Antibody recognition of the UPF0102 protein Hhal_2103

The site considered here on Hhal_2103, a UPF0102 protein from Gammaproteobacteria, poses a problem of mixed chemistry. Aromatic and aliphatic side chains lie among exposed backbone groups and charges of both signs. A binder must cover the nonpolar surface while compensating any polar group that it strips of water.

The target sequence is: MMAPQTTRNDPRQRGQEAEERARAYLEGQGLQTLARNFRTRRGEIDLIMADGGVTVFVEVRRRSHPGYGGATASVDRRKRQRLSRAASAWLARHPGWARFDVVATDGHEVHWVRDAFREES

The starting binder, an antibody Fv, is: VH: QVQLVQSGAEVKKPGSSVKVSCKASGGTKRLYSIHWVRQAPGQGLEYLGYIYVILGVANYNEKFKGRVTITADKSTSTAYMELSSLRSEDTAVYYCARPKNPSSPYGLDYWGQGTMVTVSS VL: DVVMTQSPLSLPVTLGQPASISCRSSQSLLLSNGDTLLYWFQQRPGQSPRRLIYKVSNRDSGVPDRFSGSGSGTDFTLKISRVEAEDVGVYYCMQSYQFPLTFGQGTKLEIK

Predicted complex (target, then binder):
């Protein structure tokens, strides 16, 4: 009964599965997929979705503890700059409202954090 | 309550640039998103664009053809709007505005006092 | 862009009488969740705009109950049940359904 499950040590394949799970979940919540794996020379965004008139830039995470450390607590300055550059490139061609969300999944559950960056006082 | 305090009036020559500041004070100093709206003398309200402050991602009304730049400095709770290649028709009062909280990013709940920019030859 | 059209553009009113301002959008402002993203602002002489009504009919805190908003789809109305001297100013509708934000031309309310 406790035999190890198939170990998938390919981070790319596990990331693609988490991304698809997040995308499908968000579409089930009424969002529309606009792009996947949007890349520029200076940045990358896992998913770009539409929530009505809002362009939602989504970071997908695979974690054992989806809520641990908060959605915005682990985004460092360098990561934020990469996200900002990719989002700016998208919005230059597709003007709109912008929001950043995080979706974390452990293979069973999806934890969606809308507007994931914490306010700083 | 939160107040948005803008920099003072400016007189500019055609072809120059102006940079207007908008500082949050009182209550919570968080900027969330900062929107810029202008009003020429005796005229209505015209939208310039906004910045999503957490990531420094800005989006602009196409009417300004890349002449407007909106930035923010979270450490000083201050947003800036710079308008370049000034023309006489840019003479206006420039307002900053922000929503009450992140869950209402499109509302213009709080307004600055306005900054008169006069462009004269 | 969504075009917002107000009427009338000039509205002289006798103190104590009602006033009504119309706003029409060039497209529906209704989201699938039932919200309609239409707002009303008041700008008194020499002041910054102040939001009165959000999402068609919700009064902001501190706004007198003589102000009411109504409408749906593309047609919206701001009413003042009994105009007071402090109501003098310009009134704007605004939509936030689609970037960029757009405003109506404004309705100047004056006491005659």

Every structure and binding outcome described here comes from computational prediction, not measurement. Binder residues are marked HC (heavy chain) or LC (light chain), and unmarked residues belong to the target. Numbering is sequential along each chain and follows no antibody scheme.

At the start, residues of both chains surround Trp97, CDR-H2 lies against Ser84, Phe100 and Phe117, and CDR-H1 reaches the acidic C-terminal tail. Each new design is made from, and compared with, the best so far, called the working design.

1. LC Ser96Gly removes the side chain of a CDR-L3 residue whose backbone hydrogen-bonds to Trp97. Predicted binding is essentially unchanged, and the change is not kept. Glycine makes the same bond, which suggests that the main chain does the work here.

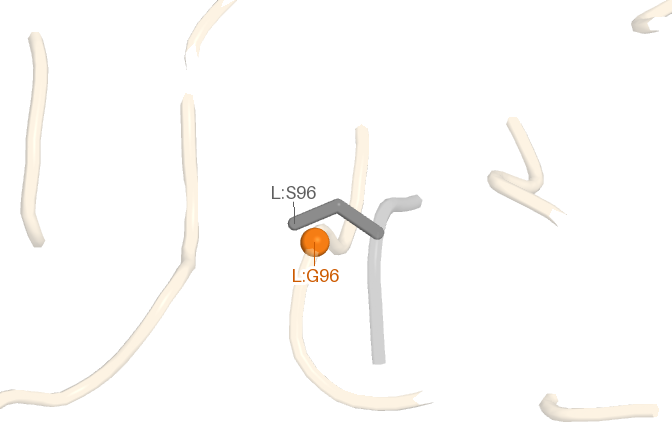
LC Ser96Gly is shown with no target residue near enough to draw; close-ups have old side chains in gray, new ones in orange and target residues in blue. The close-ups each come from a single predicted structure, whose polar contacts are dashed; only those that persist from model to model count as bonds in the text.

2. HC Arg30His in CDR-H1 is combined with HC Tyr50Glu, HC Gly56Thr and HC Asn59Gly in CDR-H2. The arginine pairs with Glu119, and the tyrosine rests on Trp97 while hydrogen-bonding to the backbone of Gly96 and Ala98. The glycine grazes Ser84, and the asparagine meets Pro95. The predicted loss is large, and no reliable binding mode emerges. Replacing an aromatic neighbor of Trp97 with a carboxylate is a plausible cause, but the four effects cannot be separated.

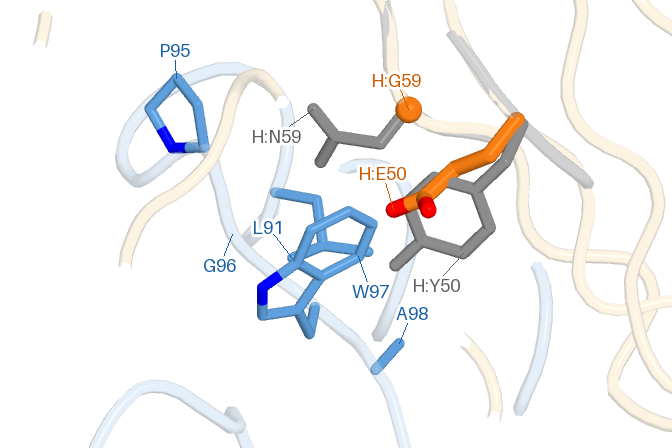
HC Tyr50Glu and HC Asn59Gly are laid onto the earlier pose beside Leu91 and Pro95 to Ala98.

3. HC Ser103Thr adds a methyl group to a CDR-H3 residue with no lasting target contact. The modelled interface improves, and this becomes the working design. Threonine lies against Arg99 and Arg114, and its backbone hydrogen-bonds to Arg99. HC Pro102 and HC Pro105 now reach Asp115 and Val54, respectively, and HC Tyr52 bonds to the Phe100 backbone, although HC Arg30 loses its salt bridge. The β-branched side chain may both add packing surface and steady the loop.

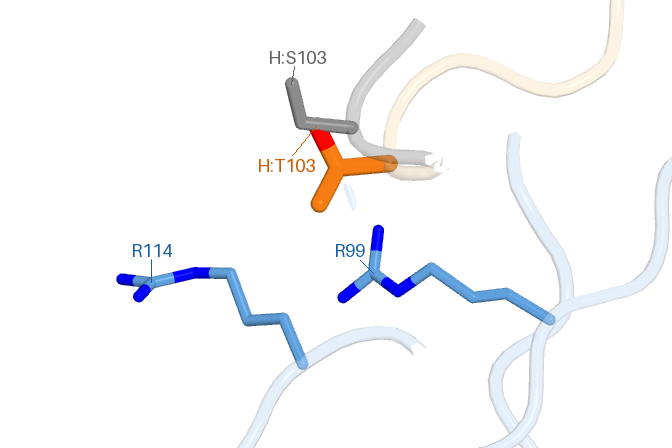
HC Ser103Thr appears with Arg99 and Arg114, the old binder laid onto the new pose.

4. HC Leu55Arg places a charge in CDR-H2, where leucine contacts Leu83 and Phe100 and bonds through its backbone to Ser84. The design is predicted to bind more weakly. Arginine hydrogen-bonds to Ser84 and the Arg80 backbone and pairs with Glu120, but the binder shifts, parting HC Tyr47 from Trp97 and HC Tyr52 from the Phe100 backbone. The new polar contacts apparently do not repay the disturbance of a patch suited to leucine.

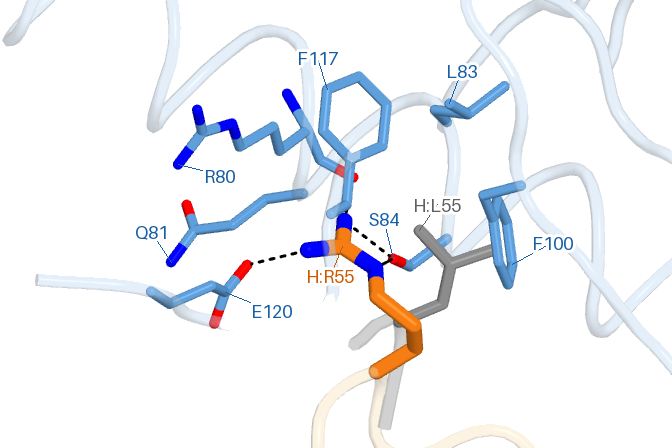
HC Leu55Arg is shown among Arg80, Leu83, Ser84, Phe100, Phe117 and Glu120.

5. HC Leu108Phe enlarges a CDR-H3 residue that has no stable contact with the target. The result is inferior by the score. Phenylalanine makes no such contact either, yet the pose moves: the light chain gains contacts at Asp51 and Gly52, while heavy-chain contacts with Trp97, Ala98 and Arg99 are lost. The ring probably acts indirectly, by altering packing within the antibody.

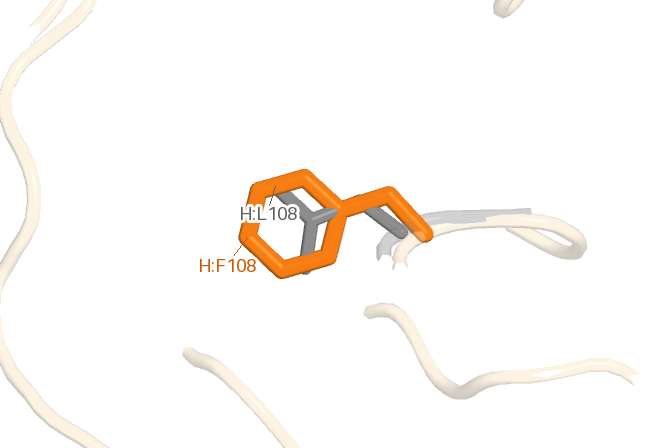
HC Leu108Phe is shown with the old binder laid onto the new pose and no target residue in range.

6. HC Arg30Leu removes the charge from a CDR-H1 side chain that now leans on Phe117. A predicted loss follows. Leucine finds no lasting partner, and in the shifted pose HC Tyr52 loses its hold on Arg99 and the Phe100 backbone. Arginine's reach, or its charge near the acidic tail, may help to orient the binder.

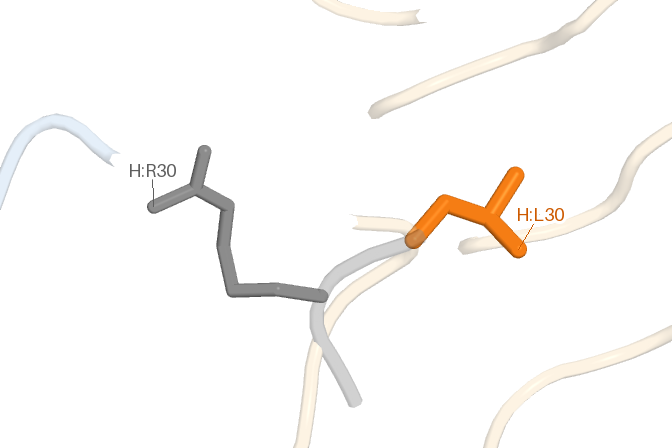
HC Arg30Leu is shown with the old binder laid onto the new pose and no target residue close enough to include.

7. This design joins HC Asn59Leu, HC Tyr106Leu, LC Leu31Ile and LC Leu101Trp. In that order, the old residues bond to the Gly96 backbone, cover Val54 and Trp97, touch Gly52, and flank Trp97. It is far inferior by the score and cannot be placed on the target with confidence. A lost hydrogen bond and a reshaped enclosure for Trp97 could each contribute, though neither is tested alone.

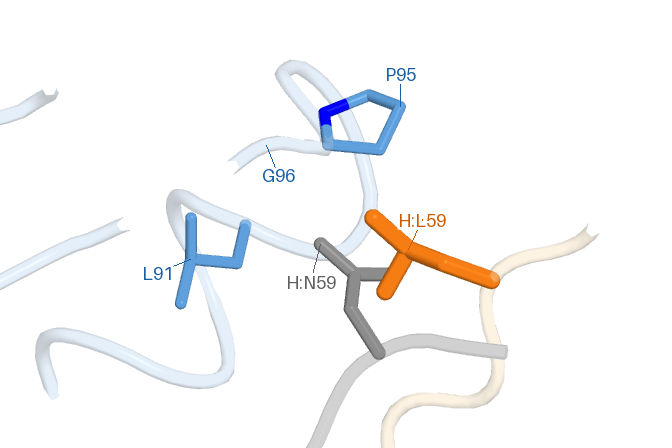
HC Asn59Leu is shown near Leu91, Pro95 and Gly96.

8. HC Tyr32Arg, HC Tyr52Ile and LC Leu37Tyr accompany the reversion HC Thr103Ser. HC Tyr52 spans Ala98 to Phe100 and hydrogen-bonds to Asp115 and the Phe100 backbone, while HC Thr103 engages Arg99 and Arg114. HC Tyr32 and LC Leu37 only brush Asp115 and Gly52, respectively. The modelled interface deteriorates. Isoleucine retains only Ala98, and the other new residues make no steady contact, so the losses at HC 52 and HC 103 seem the likeliest causes.

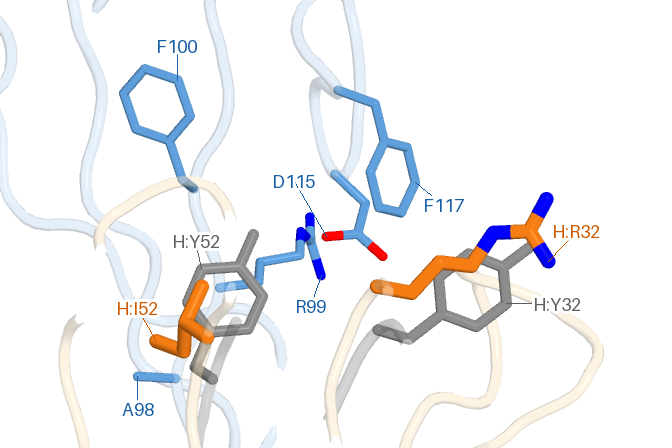
HC Tyr52Ile and HC Tyr32Arg appear with Ala98, Arg99, Phe100, Asp115 and Phe117.

9. HC Tyr52His, made alone, replaces that same CDR-H2 tyrosine, the partner of Ala98 to Phe100 and Asp115, with a smaller ring. Weaker binding is predicted. Histidine scarcely reaches Ala98, the pose shifts, and CDR-H3 gives up contacts with Asp115 and Val54. Aromatic character alone seems insufficient; the position probably needs tyrosine's length and terminal hydroxyl.

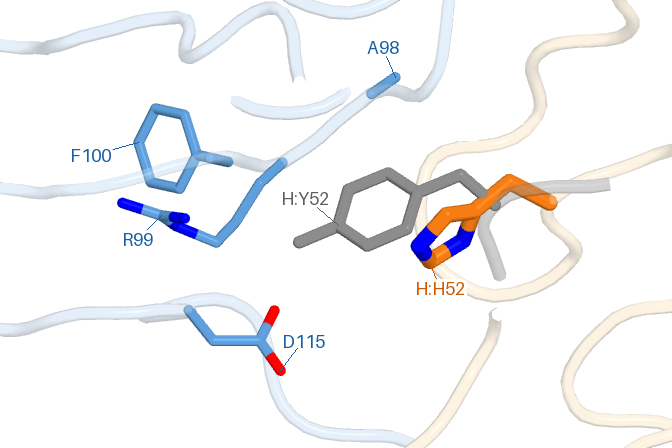
HC Tyr52His is shown beside Ala98, Arg99, Phe100 and Asp115.

10. HC Thr103Glu introduces a carboxylate where threonine lies against Arg99 and Arg114. The outcome is a predicted loss. Glutamate pairs with neither arginine and merely skims Arg118, while the nearby HC prolines leave Asp115 and Val54. Taken with serine's behavior, this suggests that threonine's shape matters more here than complementary charge.

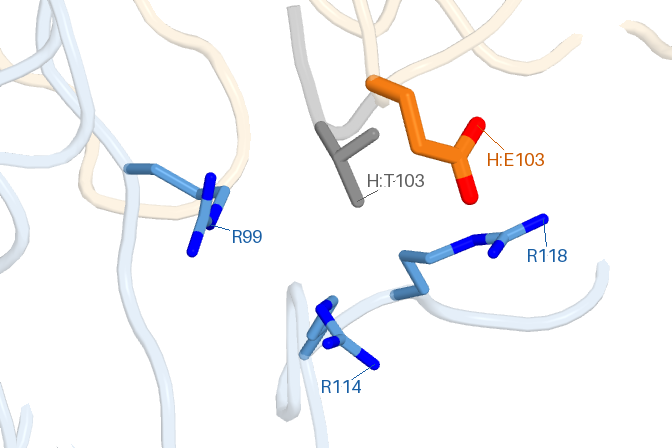
HC Thr103Glu is shown with Arg99, Arg114 and Arg118.

11. HC Leu31Asn, HC Ser33Glu, HC Ile54Ala and HC Tyr106Arg alter all three heavy-chain CDRs. The leucine and serine lack steady contacts. The isoleucine touches Asp115 and Phe117 and bonds through its backbone to Arg80, and the tyrosine covers Val54 and Trp97. The design is predicted to bind more tightly, and all four changes enter the working design. In a shifted pose, HC Asn31 meets Phe117 and forms a backbone-to-backbone hydrogen bond with Arg118, while HC Arg106 lies on Trp97 and bonds to the Ala98 backbone. HC Glu33 and HC Ala54 make only glancing contacts. The new hydrogen bonds may explain the gain, but no single change can be credited.

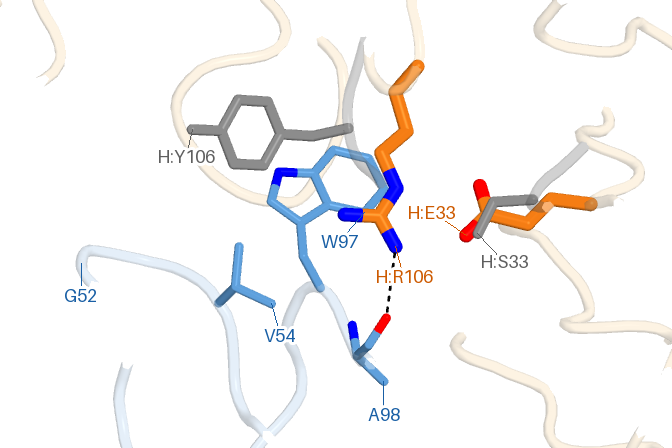
HC Tyr106Arg and HC Ser33Glu appear with Gly52, Val54, Trp97 and Ala98.

12. HC Arg30Lys, HC Tyr52Lys, HC Val57Tyr and LC Phe99Tyr are made together. The arginine sits near the like charge of Arg118, and the tyrosine engages Phe100 and Asp115. The valine contacts Ser84, Ala87 and Phe100, and the phenylalanine covers Pro95 to Trp97. The modelled interface deteriorates sharply. Yet HC Lys30 reaches Glu119 and Glu120, HC Lys52 pairs with Asp115, HC Tyr57 meets Leu91, Ala98 and Phe100, and LC Tyr99 preserves the old contacts. These interactions do not explain so large a loss, though removing the HC 52 ring may contribute.

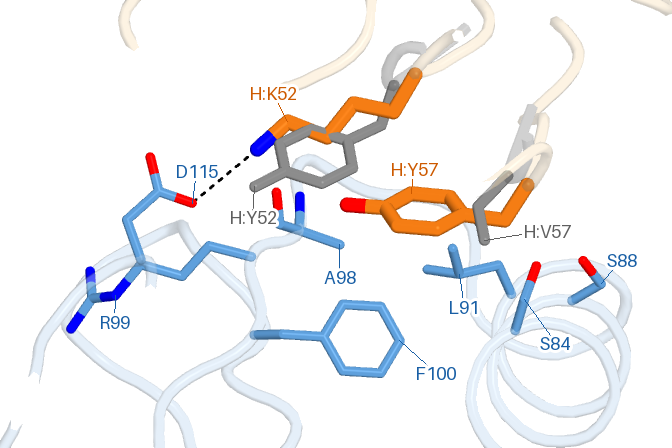
HC Val57Tyr and HC Tyr52Lys are shown among Ser84, Leu91, Ala98, Phe100 and Asp115.

13. HC Arg30Tyr, HC Leu55Tyr and HC Ala58Val are combined with LC Phe99Tyr. Beforehand, the arginine is close to Arg118, the leucine rests on Arg80, Phe100 and Phe117, the alanine grazes Leu91, and the phenylalanine covers Pro95 to Trp97. Much weaker binding is predicted. HC Tyr30 touches Glu120, HC Val58 remains peripheral, and LC Tyr99 keeps the same partners. HC Tyr55 bonds to Arg80 but leaves Phe100, and HC Arg106 loses its bond to Ala98. A poor fit at HC 55 is one possible cause.

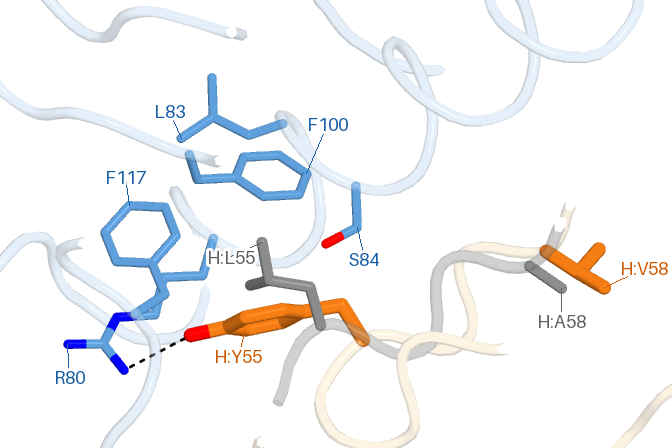
HC Leu55Tyr and HC Ala58Val appear with Arg80, Leu83, Ser84, Phe100 and Phe117.

14. LC Gln98Glu turns an amide into an acid at a CDR-L3 position on the fringe of Trp97. The two designs are about level by the score, and glutamine stays. Glutamate makes the same marginal contact, so its charge presumably remains in solvent.

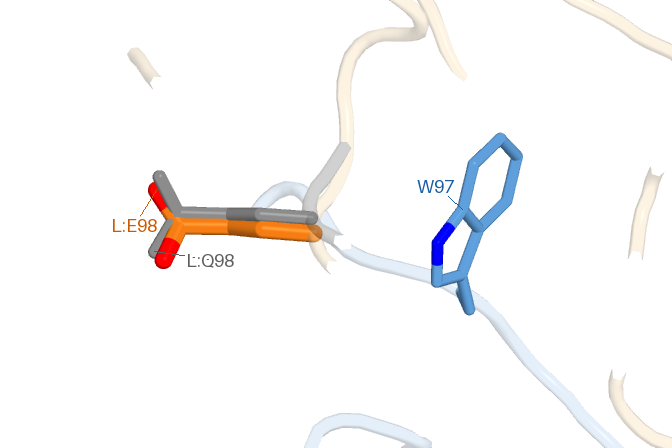
LC Gln98Glu is shown beside Trp97.

15. HC Lys100Ala shortens a CDR-H3 side chain that has no persistent target partner. There is no clear predicted gain or loss, and lysine is retained. Alanine also stays clear of the target, suggesting that this side chain contributes little to recognition.

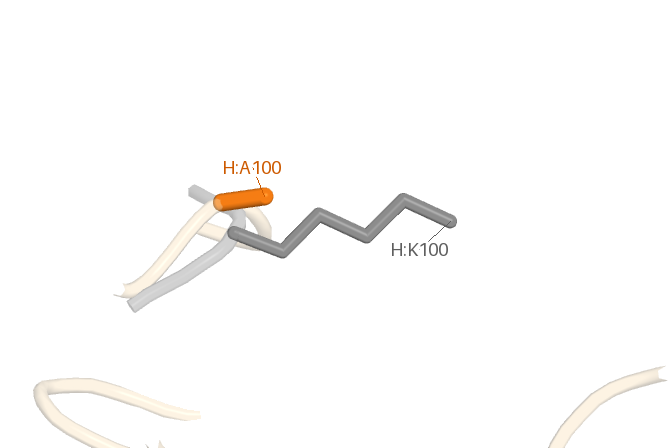
HC Lys100Ala is shown with no target residue within drawing distance.

16. HC Asn31Ile puts a branched hydrocarbon in CDR-H1, where asparagine contacts Phe117 and Arg118 and shares a backbone hydrogen bond with the latter. The result is superior by the score and becomes the working design. Isoleucine itself only brushes Ser121, and HC Arg106 loses its bond to Ala98. However, HC Tyr32 and HC Pro105 now meet Arg118, and HC Pro102 meets Glu119. The benefit appears indirect, perhaps because the tail settles differently against CDR-H1 and CDR-H3.

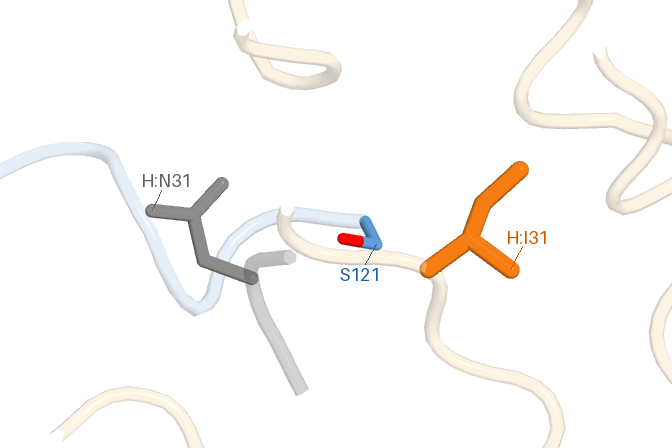
HC Asn31Ile appears with Ser121, the old binder laid onto the new pose.

17. HC Ile31Leu is joined by HC Ala54Val, HC Leu55His and HC Val57Leu. The isoleucine grazes Ser121, while the three CDR-H2 residues together cover Arg80, Ser84, Ala87, Phe100 and Phe117. The design is predicted to bind more weakly and is set aside. HC Leu31 has no steady partner, HC Val54 moves to Arg118 and Glu119, HC His55 bonds to Ser84, and HC Leu57 extends to Ser88 and Leu91. Meanwhile, Arg118 loses its contact with HC Tyr32 and its backbone bond to HC Tyr52. Added bulk in CDR-H2 may displace the tail.

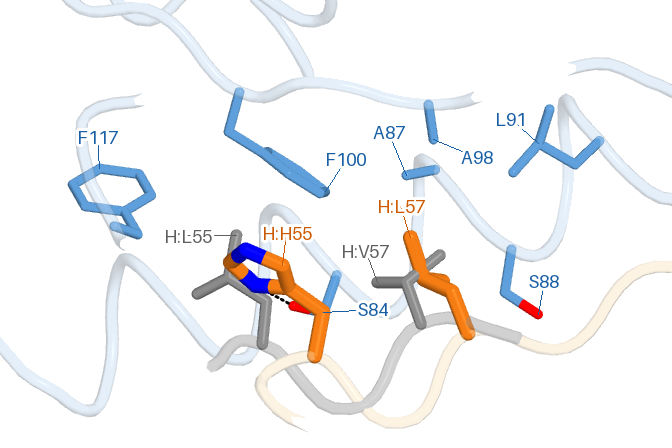
HC Val57Leu and HC Leu55His are shown among Ser84, Ala87, Ser88, Leu91, Phe100 and Phe117.

The best design overall is design 16, which is far superior to the start by the score and has a confidently predicted interface. It carries HC Leu31Ile, HC Ser33Glu, HC Ile54Ala, HC Ser103Thr and HC Tyr106Arg.

Its sequence is: VH: QVQLVQSGAEVKKPGSSVKVSCKASGGTKRIYEIHWVRQAPGQGLEYLGYIYVALGVANYNEKFKGRVTITADKSTSTAYMELSSLRSEDTAVYYCARPKNPTSPRGLDYWGQGTMVTVSS VL: DVVMTQSPLSLPVTLGQPASISCRSSQSLLLSNGDTLLYWFQQRPGQSPRRLIYKVSNRDSGVPDRFSGSGSGTDFTLKISRVEAEDVGVYYCMQSYQFPLTFGQGTKLEIK

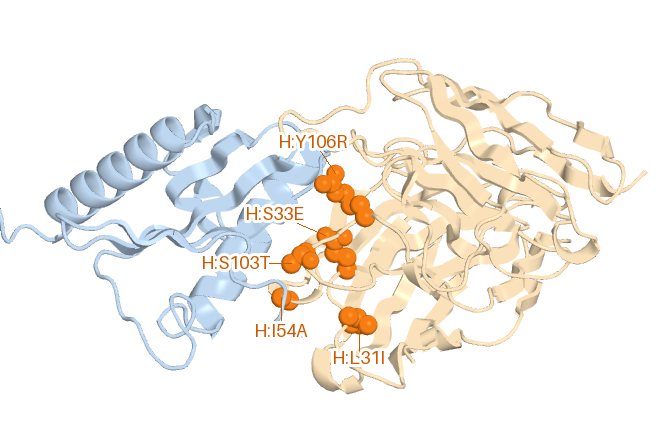
The whole final complex is shown with the target in pale blue, the binder in pale orange and side chains that differ from the start as orange spheres.

For this target, the predictions favor a binder that encloses Trp97, here with HC His35, HC Tyr50, HC Arg106, LC Phe99 and LC Leu101, plus a backbone hydrogen bond from LC 96. Over Phe100 and Phe117 they favor tyrosine at HC 52, whose ring packs while its hydroxyl can bond to Asp115, beside the modest aliphatic side chains of HC Ala54, HC Leu55 and HC Val57. At the tail, the model pairs HC Arg30 with Glu119 and HC Glu33 with Arg118, supported by HC Tyr32 and the CDR-H3 prolines. The β-branched HC Thr103 and HC Ile31 each bring a predicted gain as single changes, probably by shaping their loops, since neither is a main contact in the final complex.

The predictions disfavor histidine at HC 52, arginine at HC 55, glutamate at HC 103, leucine at HC 30 and phenylalanine at HC 108. With less certainty, since the changes come in groups, they also argue against an acid at HC 50, tryptophan at LC 101 and added bulk at HC 55 and HC 57. A new salt bridge is not expected to help if it costs the fit around the target's aromatic residues.